Fitting a helical minibinder to a polar, basic protein surface

A surface rich in lysine, arginine and small polar side chains poses a chemical problem for a binder. These groups are well solvated in water, so any that become buried need replacement partners, and the few rings and aliphatic stretches among them offer limited room for nonpolar packing. The site considered here, on a bacterial HTH arsR-type domain-containing protein, is such a surface, and the binder is a helical minibinder of 88 residues. All structures are computed, and every binding outcome is inferred from them rather than measured.

The target sequence is: MDEKYIDALKALSEPNRLKLFWLFLHVDECIAVAEAMDIIGDTQYNVSRNLKMLYRAGLLNHQKQGKWVFYTLKEQGAPHCKALVDSVRFLPKDDFKDVTKRCLQRLSLRVDGQCVVGADSEIWQQKLNE

The starting binder sequence is: SSFFRRVLVRLARELDSSPEVVGHIDSLAERAEAAFYKHLMGDEPDFLDRLLDIFDEEAGDNEEFHRLLSAAYTAFRDAFREAKRRLQ

Folding the sequences together gives this model.
């Protein structure tokens, strides 16, 4: 039994983890923990825990860059893992419309491609009201 | 009692935590303290990341426990960052 495949199924069975992974598949950007907090609208603990579960399941990579922890999509080698990833990739975009909008809004706060704004900032709150 | 234990006990009282959650406090505090000392010795490069593992191992799927741990994580993170700031 492929333990990593079972871990991936378990990791994707929770709505916020599924939303996060779907975003990585469609937005094709690295995402910092602070950014994911604003995108999902949850605490640092819950977001960090969910991102780490996706990492431990072999679905994401992460990298610490200064004070930022970034996550990125990890390429799958095995055909059955690729098929699982595709099953998420093809979920209807209409089901992720709101989280996609928030993701694009949040990433627009980068300066020269760099994350400069922490979670729940005044700048972010102003952006939401536009 | 250690800083970690004092925080967990205070939060468990504030949240009126169940006996099952309260029963994990001593183990959780001991493991968090050990991880912190390993970090200071250079044997654990990312204390906050290790803390997530410890929390998940103790709490499993218990959502009441994860609500307590969300508050505890914030307190531990803030204290840890303050300690690092003072060393600079």
């Amino acid at each position: 039994m492929d333990e990593k495949y079972i871990d991936a199924l378990k990791a994707l069975s929770e709505p916020n983890r599924l939303k996060l992974f779907w975003l990585f598949l469609h937005v094709d950007e690295c995402i910092a923990v602070a950014e994911a907090m604003d995108i999902i609208g949850d605490t640092q603990y819950n977001v960090s825990r969910n991102l780490k579960m996706l990492y431990r399941a072999g679905l994401l990579n992460h990298q610490k860059q200064g004070k930022w922890v970034f996550y990125t999509l990890k390429e799958q080698g095995a055909p059955h893992c690729k098929a699982l990833v595709d099953s998420v990739r093809f979920l209807p975009k209409d089901d992720f419309k709101d989280v996609t909008k928030r993701c694009l809004q949040r990433l627009s706060l980068r300066v020269d491609g760099q994350c400069v704004v922490g979670a729940d900032s005044e700048i972010w709150q102003q952006k939401l009201n536009e | 009692s250690s800083f970690f234990r004092r925080v967990l006990v205070r939060l468990a009282r504030e949240l009126d935590s169940s006996p099952e959650v309260v029963g994990h406090i001593d183990s959780l505090a001991e493991r968090a303290e050990a991880a912190f000392y390993k970090h200071l010795m250079g044997d654990e490069p990312d204390f906050l990341d290790r803390l997530l593992d410890i929390f998940d191992e103790e709490a499993g799927d218990n959502e009441e426990f994860h609500r307590l741990l969300s508050a505890a994580y914030t307190a531990f993170r803030d204290a840890f960052r303050e300690a690092k700031r003072r060393l600079q």

In the starting model, the binder presents its third and fourth helices. Its L52, F55, H66, L69, S70 and Y73 gather around target Y45, while its D49, D53 and D56 form salt bridges with a basic patch made of target R49, K52 and R56. Binder S70 and R77 hydrogen-bond to target T43 and Q44, respectively. Each candidate carries mutations in the binder and is compared with the parent sequence, meaning the best design up to that point.

The first candidate, D53Q+Y73T, amounts to a large predicted setback. In the parent sequence, D53 pairs with target K52 and R56, and Y73 lies against target Q44 and Y45. The mutations remove both a charge and a ring, and the binder can no longer be placed reliably. This candidate alone cannot apportion the loss between them.

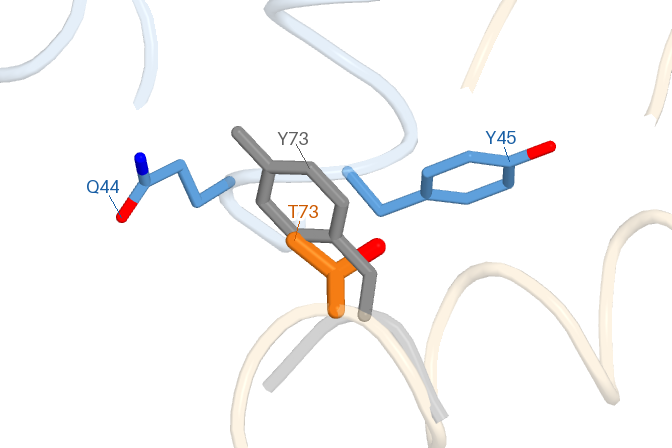
Y73T is shown near target Q44 and Y45, with the candidate laid onto the parent's pose, the old side chain gray, the new one orange and target residues blue. In every panel, a dashed line is a polar contact in that particular model; the description keeps to bonds found in a majority of the models.

Once Y73H is introduced, binding is expected to fall far below that of the parent sequence. No dependable arrangement replaces the packing against target Q44 and Y45. Histidine is aromatic but smaller and more polar than tyrosine, which suggests that a ring as such is not enough.

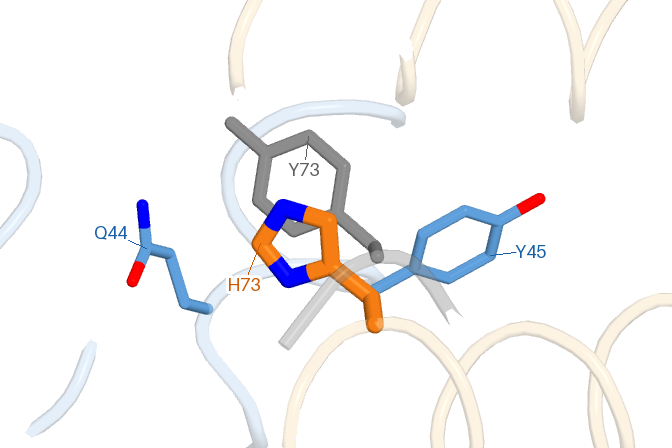
Y73H is shown with target Q44 and Y45.

The D49E candidate is predicted to bind much more loosely than the parent sequence. Glutamate keeps the salt bridge to target K52 but loses the backbone hydrogen bond and packing that aspartate has with it. Binder L52 also withdraws from target S48 and K52, and a new salt bridge from binder D46 to target K64 does not compensate. One extra methylene apparently disturbs the local fit even though the charge is conserved.

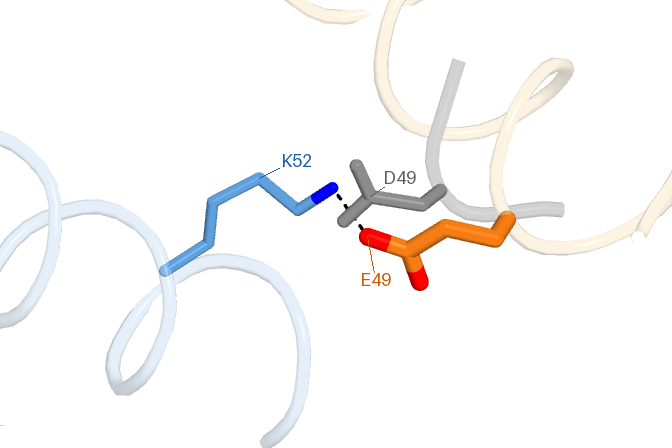
D49E is shown with target K52.

With D53W+H66W applied, modelled binding is greatly reduced. The pair removes the carboxylate facing target K52 and R56, along with the histidine that hydrogen-bonds to and rests against target Y45 and R49. No credible complex emerges. Bulky indoles may fit these polar positions poorly, although their separate effects are unknown.

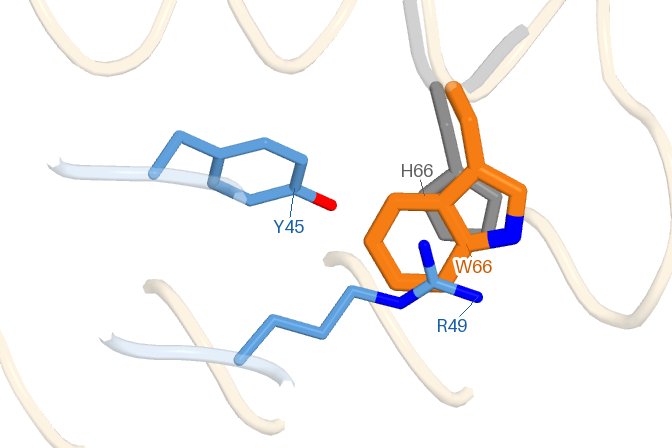
H66W is shown near target Y45 and R49, with the candidate laid onto the parent's pose.

For R81K, the prediction is a neutral change. The arginine, on the fourth helix, only grazes target Q44, and the lysine makes no lasting contact, so there is presumably little to lose. A salt bridge appears between binder D46 and target K64 without evident benefit, and the mutation is not carried forward.

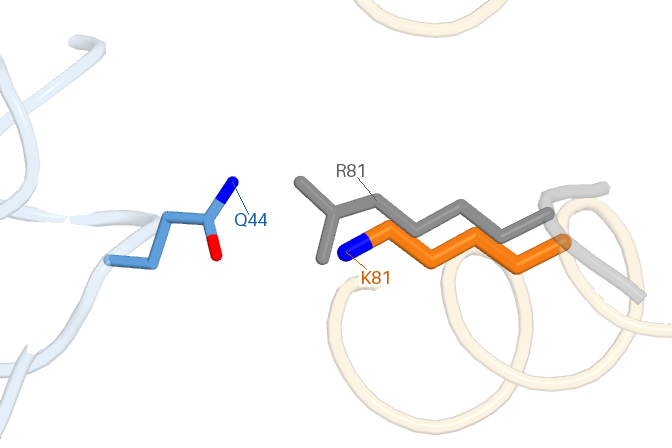
R81K is shown with target Q44.

When L52M+H66R is considered, binding is expected to decrease sharply. Binder L52 ordinarily fits against target Y45, S48 and K52 from the third helix, while H66 meets target Y45 and R49 from the fourth. The candidate introduces a more flexible chain and a positive charge, but its placement is too uncertain to show what either does.

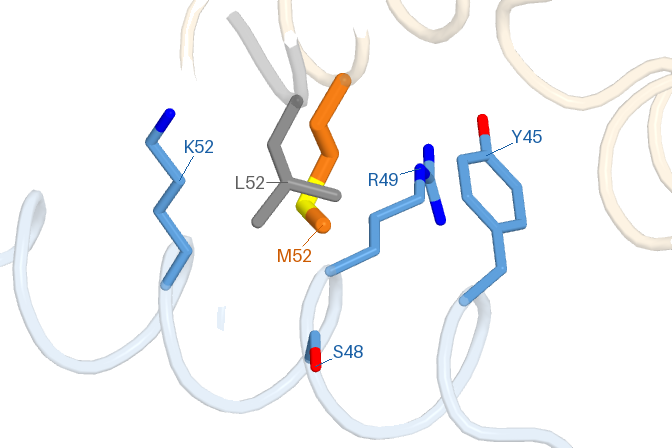
L52M is shown with target Y45, S48, R49 and K52.

The Y73S candidate is modelled as a far looser binder than the parent sequence, and it finds no well-defined position on the target. Serine retains a hydroxyl but cannot span the space that tyrosine fills beside target Q44 and Y45, so the missing ring surface is a likely cause.

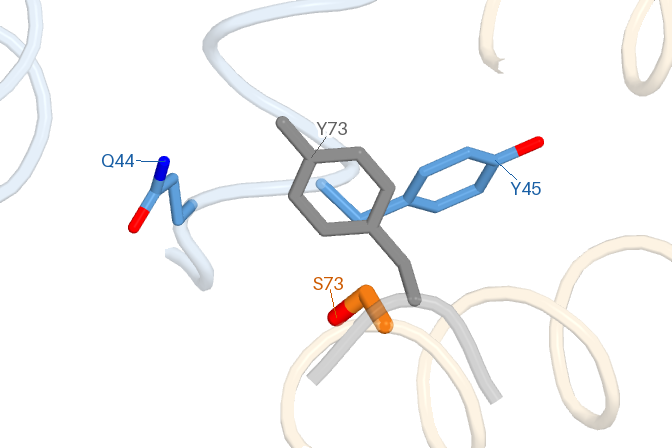
Y73S is shown near target Q44 and Y45, with the candidate laid onto the parent's pose.

With H66R alone, predicted binding is reduced. Arginine still touches target R49, but it loses the histidine's hydrogen bonds and its contact with target Y45. It also brings a positive charge close to that of R49, which is probably repulsive. The loss is smaller than for L52M+H66R, implying that methionine adds harm of its own in that pair.

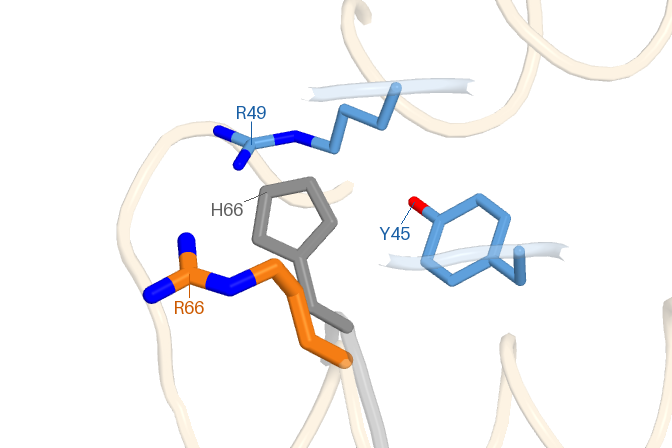
H66R is shown with target Y45 and R49.

Taken by itself, Y73T is a large computed setback. Threonine keeps contact with target Y45 but not Q44. Binder S70 loses its hydrogen bond to target T43, and binder D49 its packing against target K52. Meanwhile, binder D43 and D46 pair with target K64, and binder L48 reaches target Q44. The interface seems to shift around the smaller side chain without recovering what the ring supplies.

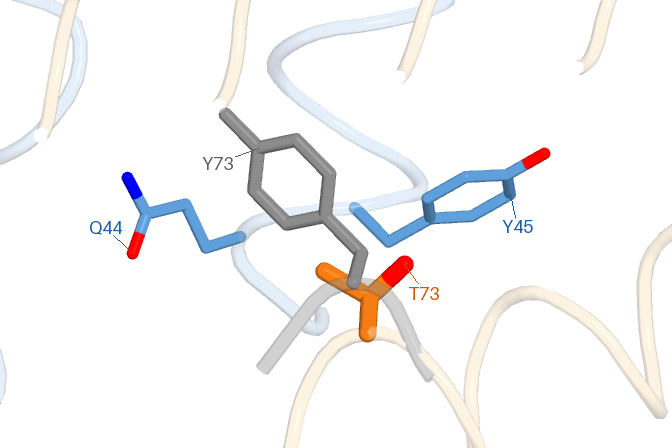
Y73T is shown with target Q44 and Y45.

Once L69T is introduced, binding is expected to drop steeply. The leucine, on the fourth helix, lies against target Y45, and with threonine the complex is no longer modelled with confidence. A shorter, more polar side chain probably covers the target ring less well, and its beta branching may also weaken the helix.

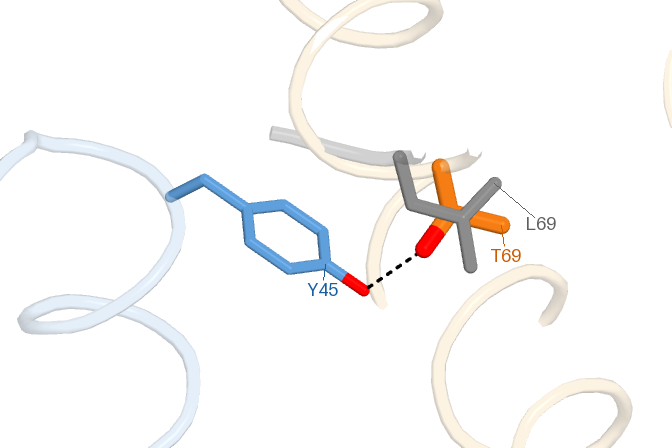
L69T is shown with target Y45.

The S70N candidate is predicted to bind more tightly than the parent sequence. Asparagine preserves the hydrogen bond to target T43 and the contact with target Y45, and it adds packing against T43. Its greater reach plausibly fills this edge of the site while still satisfying the threonine hydroxyl. The gain comes even though binder D49 and L52 cease to pack against target K52, and S70N enters the parent sequence.

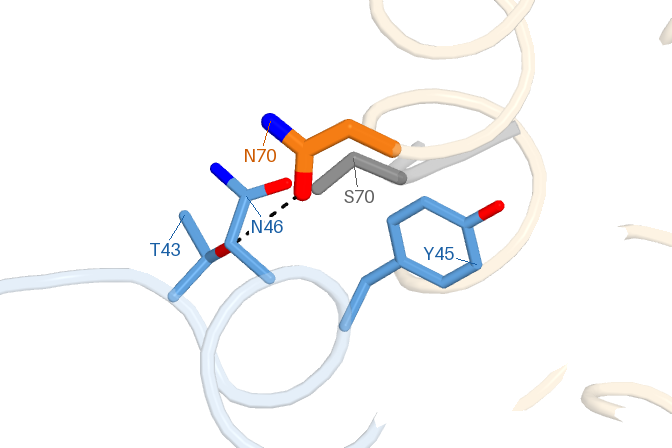
S70N is shown with target T43, Y45 and N46.

With H66Q applied, modelled binding is enhanced. In the current parent sequence, H66 hydrogen-bonds to target Y45 and R49 but packs only against R49. Glutamine gives up the hydrogen bond to R49, keeps the one to Y45 and lies against both. Target R49 gains a backbone hydrogen bond with binder G60, and binder L52 regains contact with target K52. A flexible, neutral amide appears to suit this basic neighbourhood better than histidine or arginine does. H66Q is carried forward with S70N.

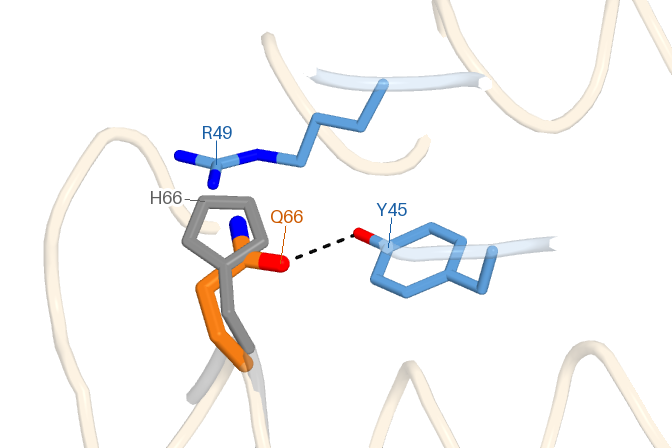
H66Q is shown with target Y45 and R49.

For N70I+Y73L, the prediction is a large setback. Isoleucine cannot supply the side-chain hydrogen bond to target T43, and leucine lacks the flat ring that meets target Q44 and Y45. No reliable bound arrangement results, suggesting that general hydrophobicity cannot replace these contacts, although neither mutation is isolated.

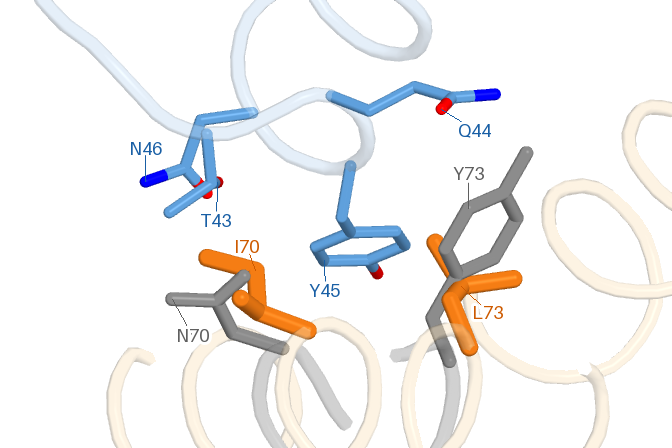
N70I+Y73L is shown near target T43, Q44, Y45 and N46, with the candidate laid onto the parent's pose.

When D49I is considered, binding is expected to decrease greatly. The salt bridge and backbone hydrogen bond with target K52 give way to a glancing contact. Since glutamate also fares badly while keeping the charge, the likely requirement is the particular geometry of aspartate, whose backbone hydrogen bond both replacements lose.

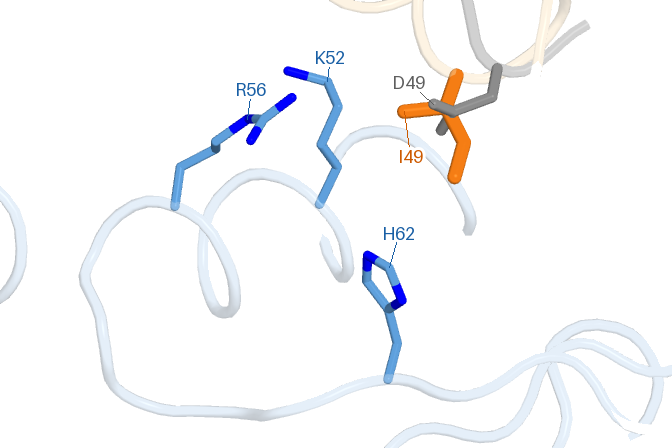
D49I is shown with target K52, R56 and H62.

The N70E+Y73F candidate is computed to be a looser binder than the parent sequence. Phenylalanine preserves the packing against target Q44 and Y45. Glutamate retains the asparagine's contacts and adds a hydrogen bond to target N46, but it places a negative charge near target D42. That repulsion may outweigh the added bond, though a cost from losing the tyrosine hydroxyl cannot be excluded.

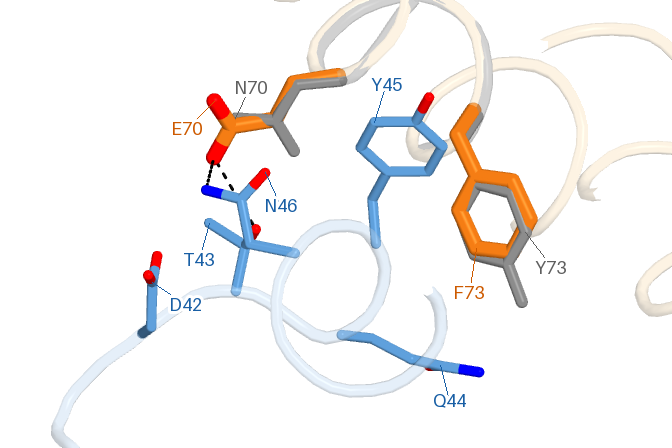
N70E+Y73F is shown with target D42, T43, Q44, Y45 and N46.

With D53E+F55R applied, predicted binding is severely reduced, and the binder's position becomes uncertain. The first mutation lengthens the acid that pairs with target K52 and R56, and the second replaces a ring beside target Y45 with a cation. Lost packing and added positive charge near a basic surface offer a plausible explanation, but either mutation could be responsible.

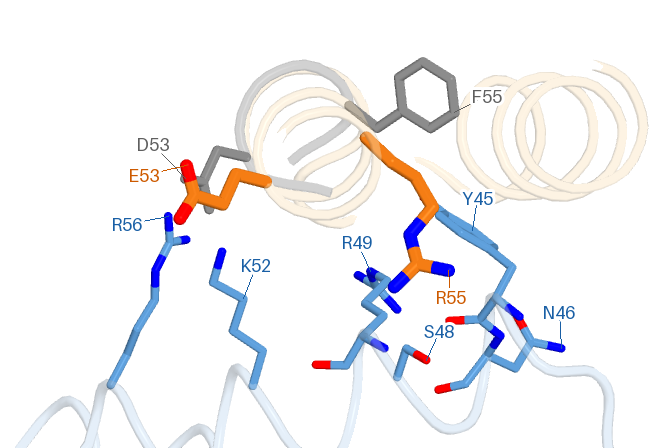
D53E+F55R is shown near target Y45, N46, S48, R49, K52 and R56, with the candidate laid onto the parent's pose.

The F4H+M41P candidate amounts to a predicted improvement, and both mutations are kept. Position 4 lies in the binder's first helix and position 41 in a loop, and neither has a persistent target contact before or after. Elsewhere, binder D43 gains a salt bridge with target K64, binder P45 settles against the same lysine, and binder L52 reaches target R49. Proline might shape the loop favourably, but the contacts do not establish the cause or which mutation matters.

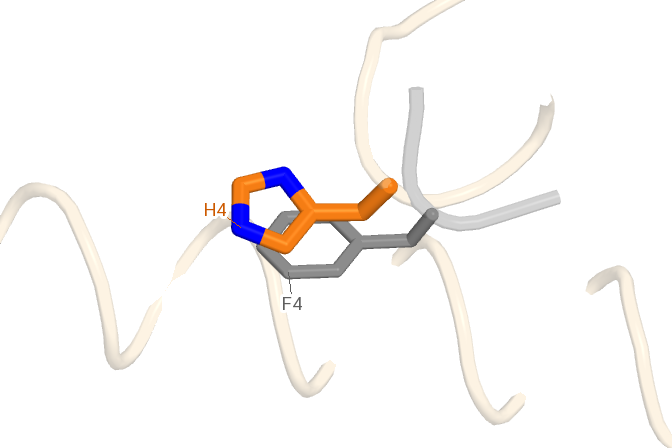
F4H is shown, with no target residue close enough to be drawn.

The best design overall combines F4H+M41P+H66Q+S70N. It is predicted to bind far better than the starting design, and its interface is modelled with confidence.

Its sequence is: SSFHRRVLVRLARELDSSPEVVGHIDSLAERAEAAFYKHLPGDEPDFLDRLLDIFDEEAGDNEEFQRLLNAAYTAFRDAFREAKRRLQ

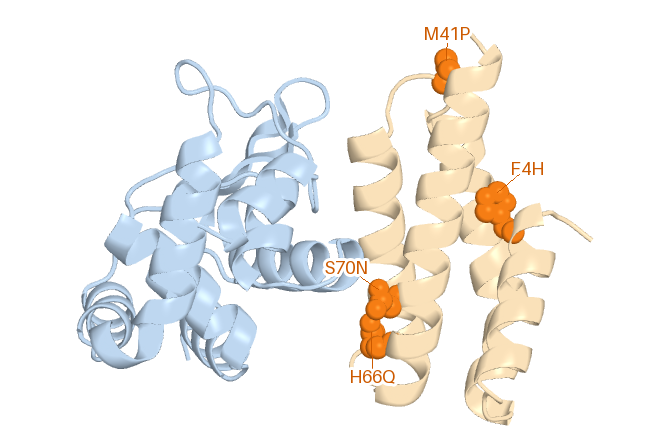
The whole final complex is shown with the target pale blue, the binder pale orange and the side chains that differ from the start as orange spheres.

The predictions favor a binder that encloses target Y45 with nonpolar and aromatic side chains, here L52, F55, L69 and Y73. Binder position 73 appears to need a large ring against target Q44 and Y45, since histidine, serine and threonine each cost a great deal, and position 69 prefers leucine to threonine. The evidence for L52 and F55 is less direct, resting on their contacts and on paired mutations. At the rim, neutral amides are favored, with binder Q66 hydrogen-bonding to target Y45 and binder N70 to target T43. Binder Y73 and R77 supply hydrogen bonds to target Q44.

Around this centre, the models favor acids facing the target's basic residues, most clearly aspartate at binder position 49 opposite target K52. In the final model, binder D53 also pairs with target K52 and R56, binder D56 with target R56, binder D61 with target R49, and binder D43 and D46 with target K64. The predictions argue against shrinking the side chains around target Y45, lengthening or removing the acid at binder position 49, placing a positive charge beside target R49 and, less certainly, placing a negative one beside target D42. Added salt bridges at the periphery are not expected to make up for a poorer fit at the centre.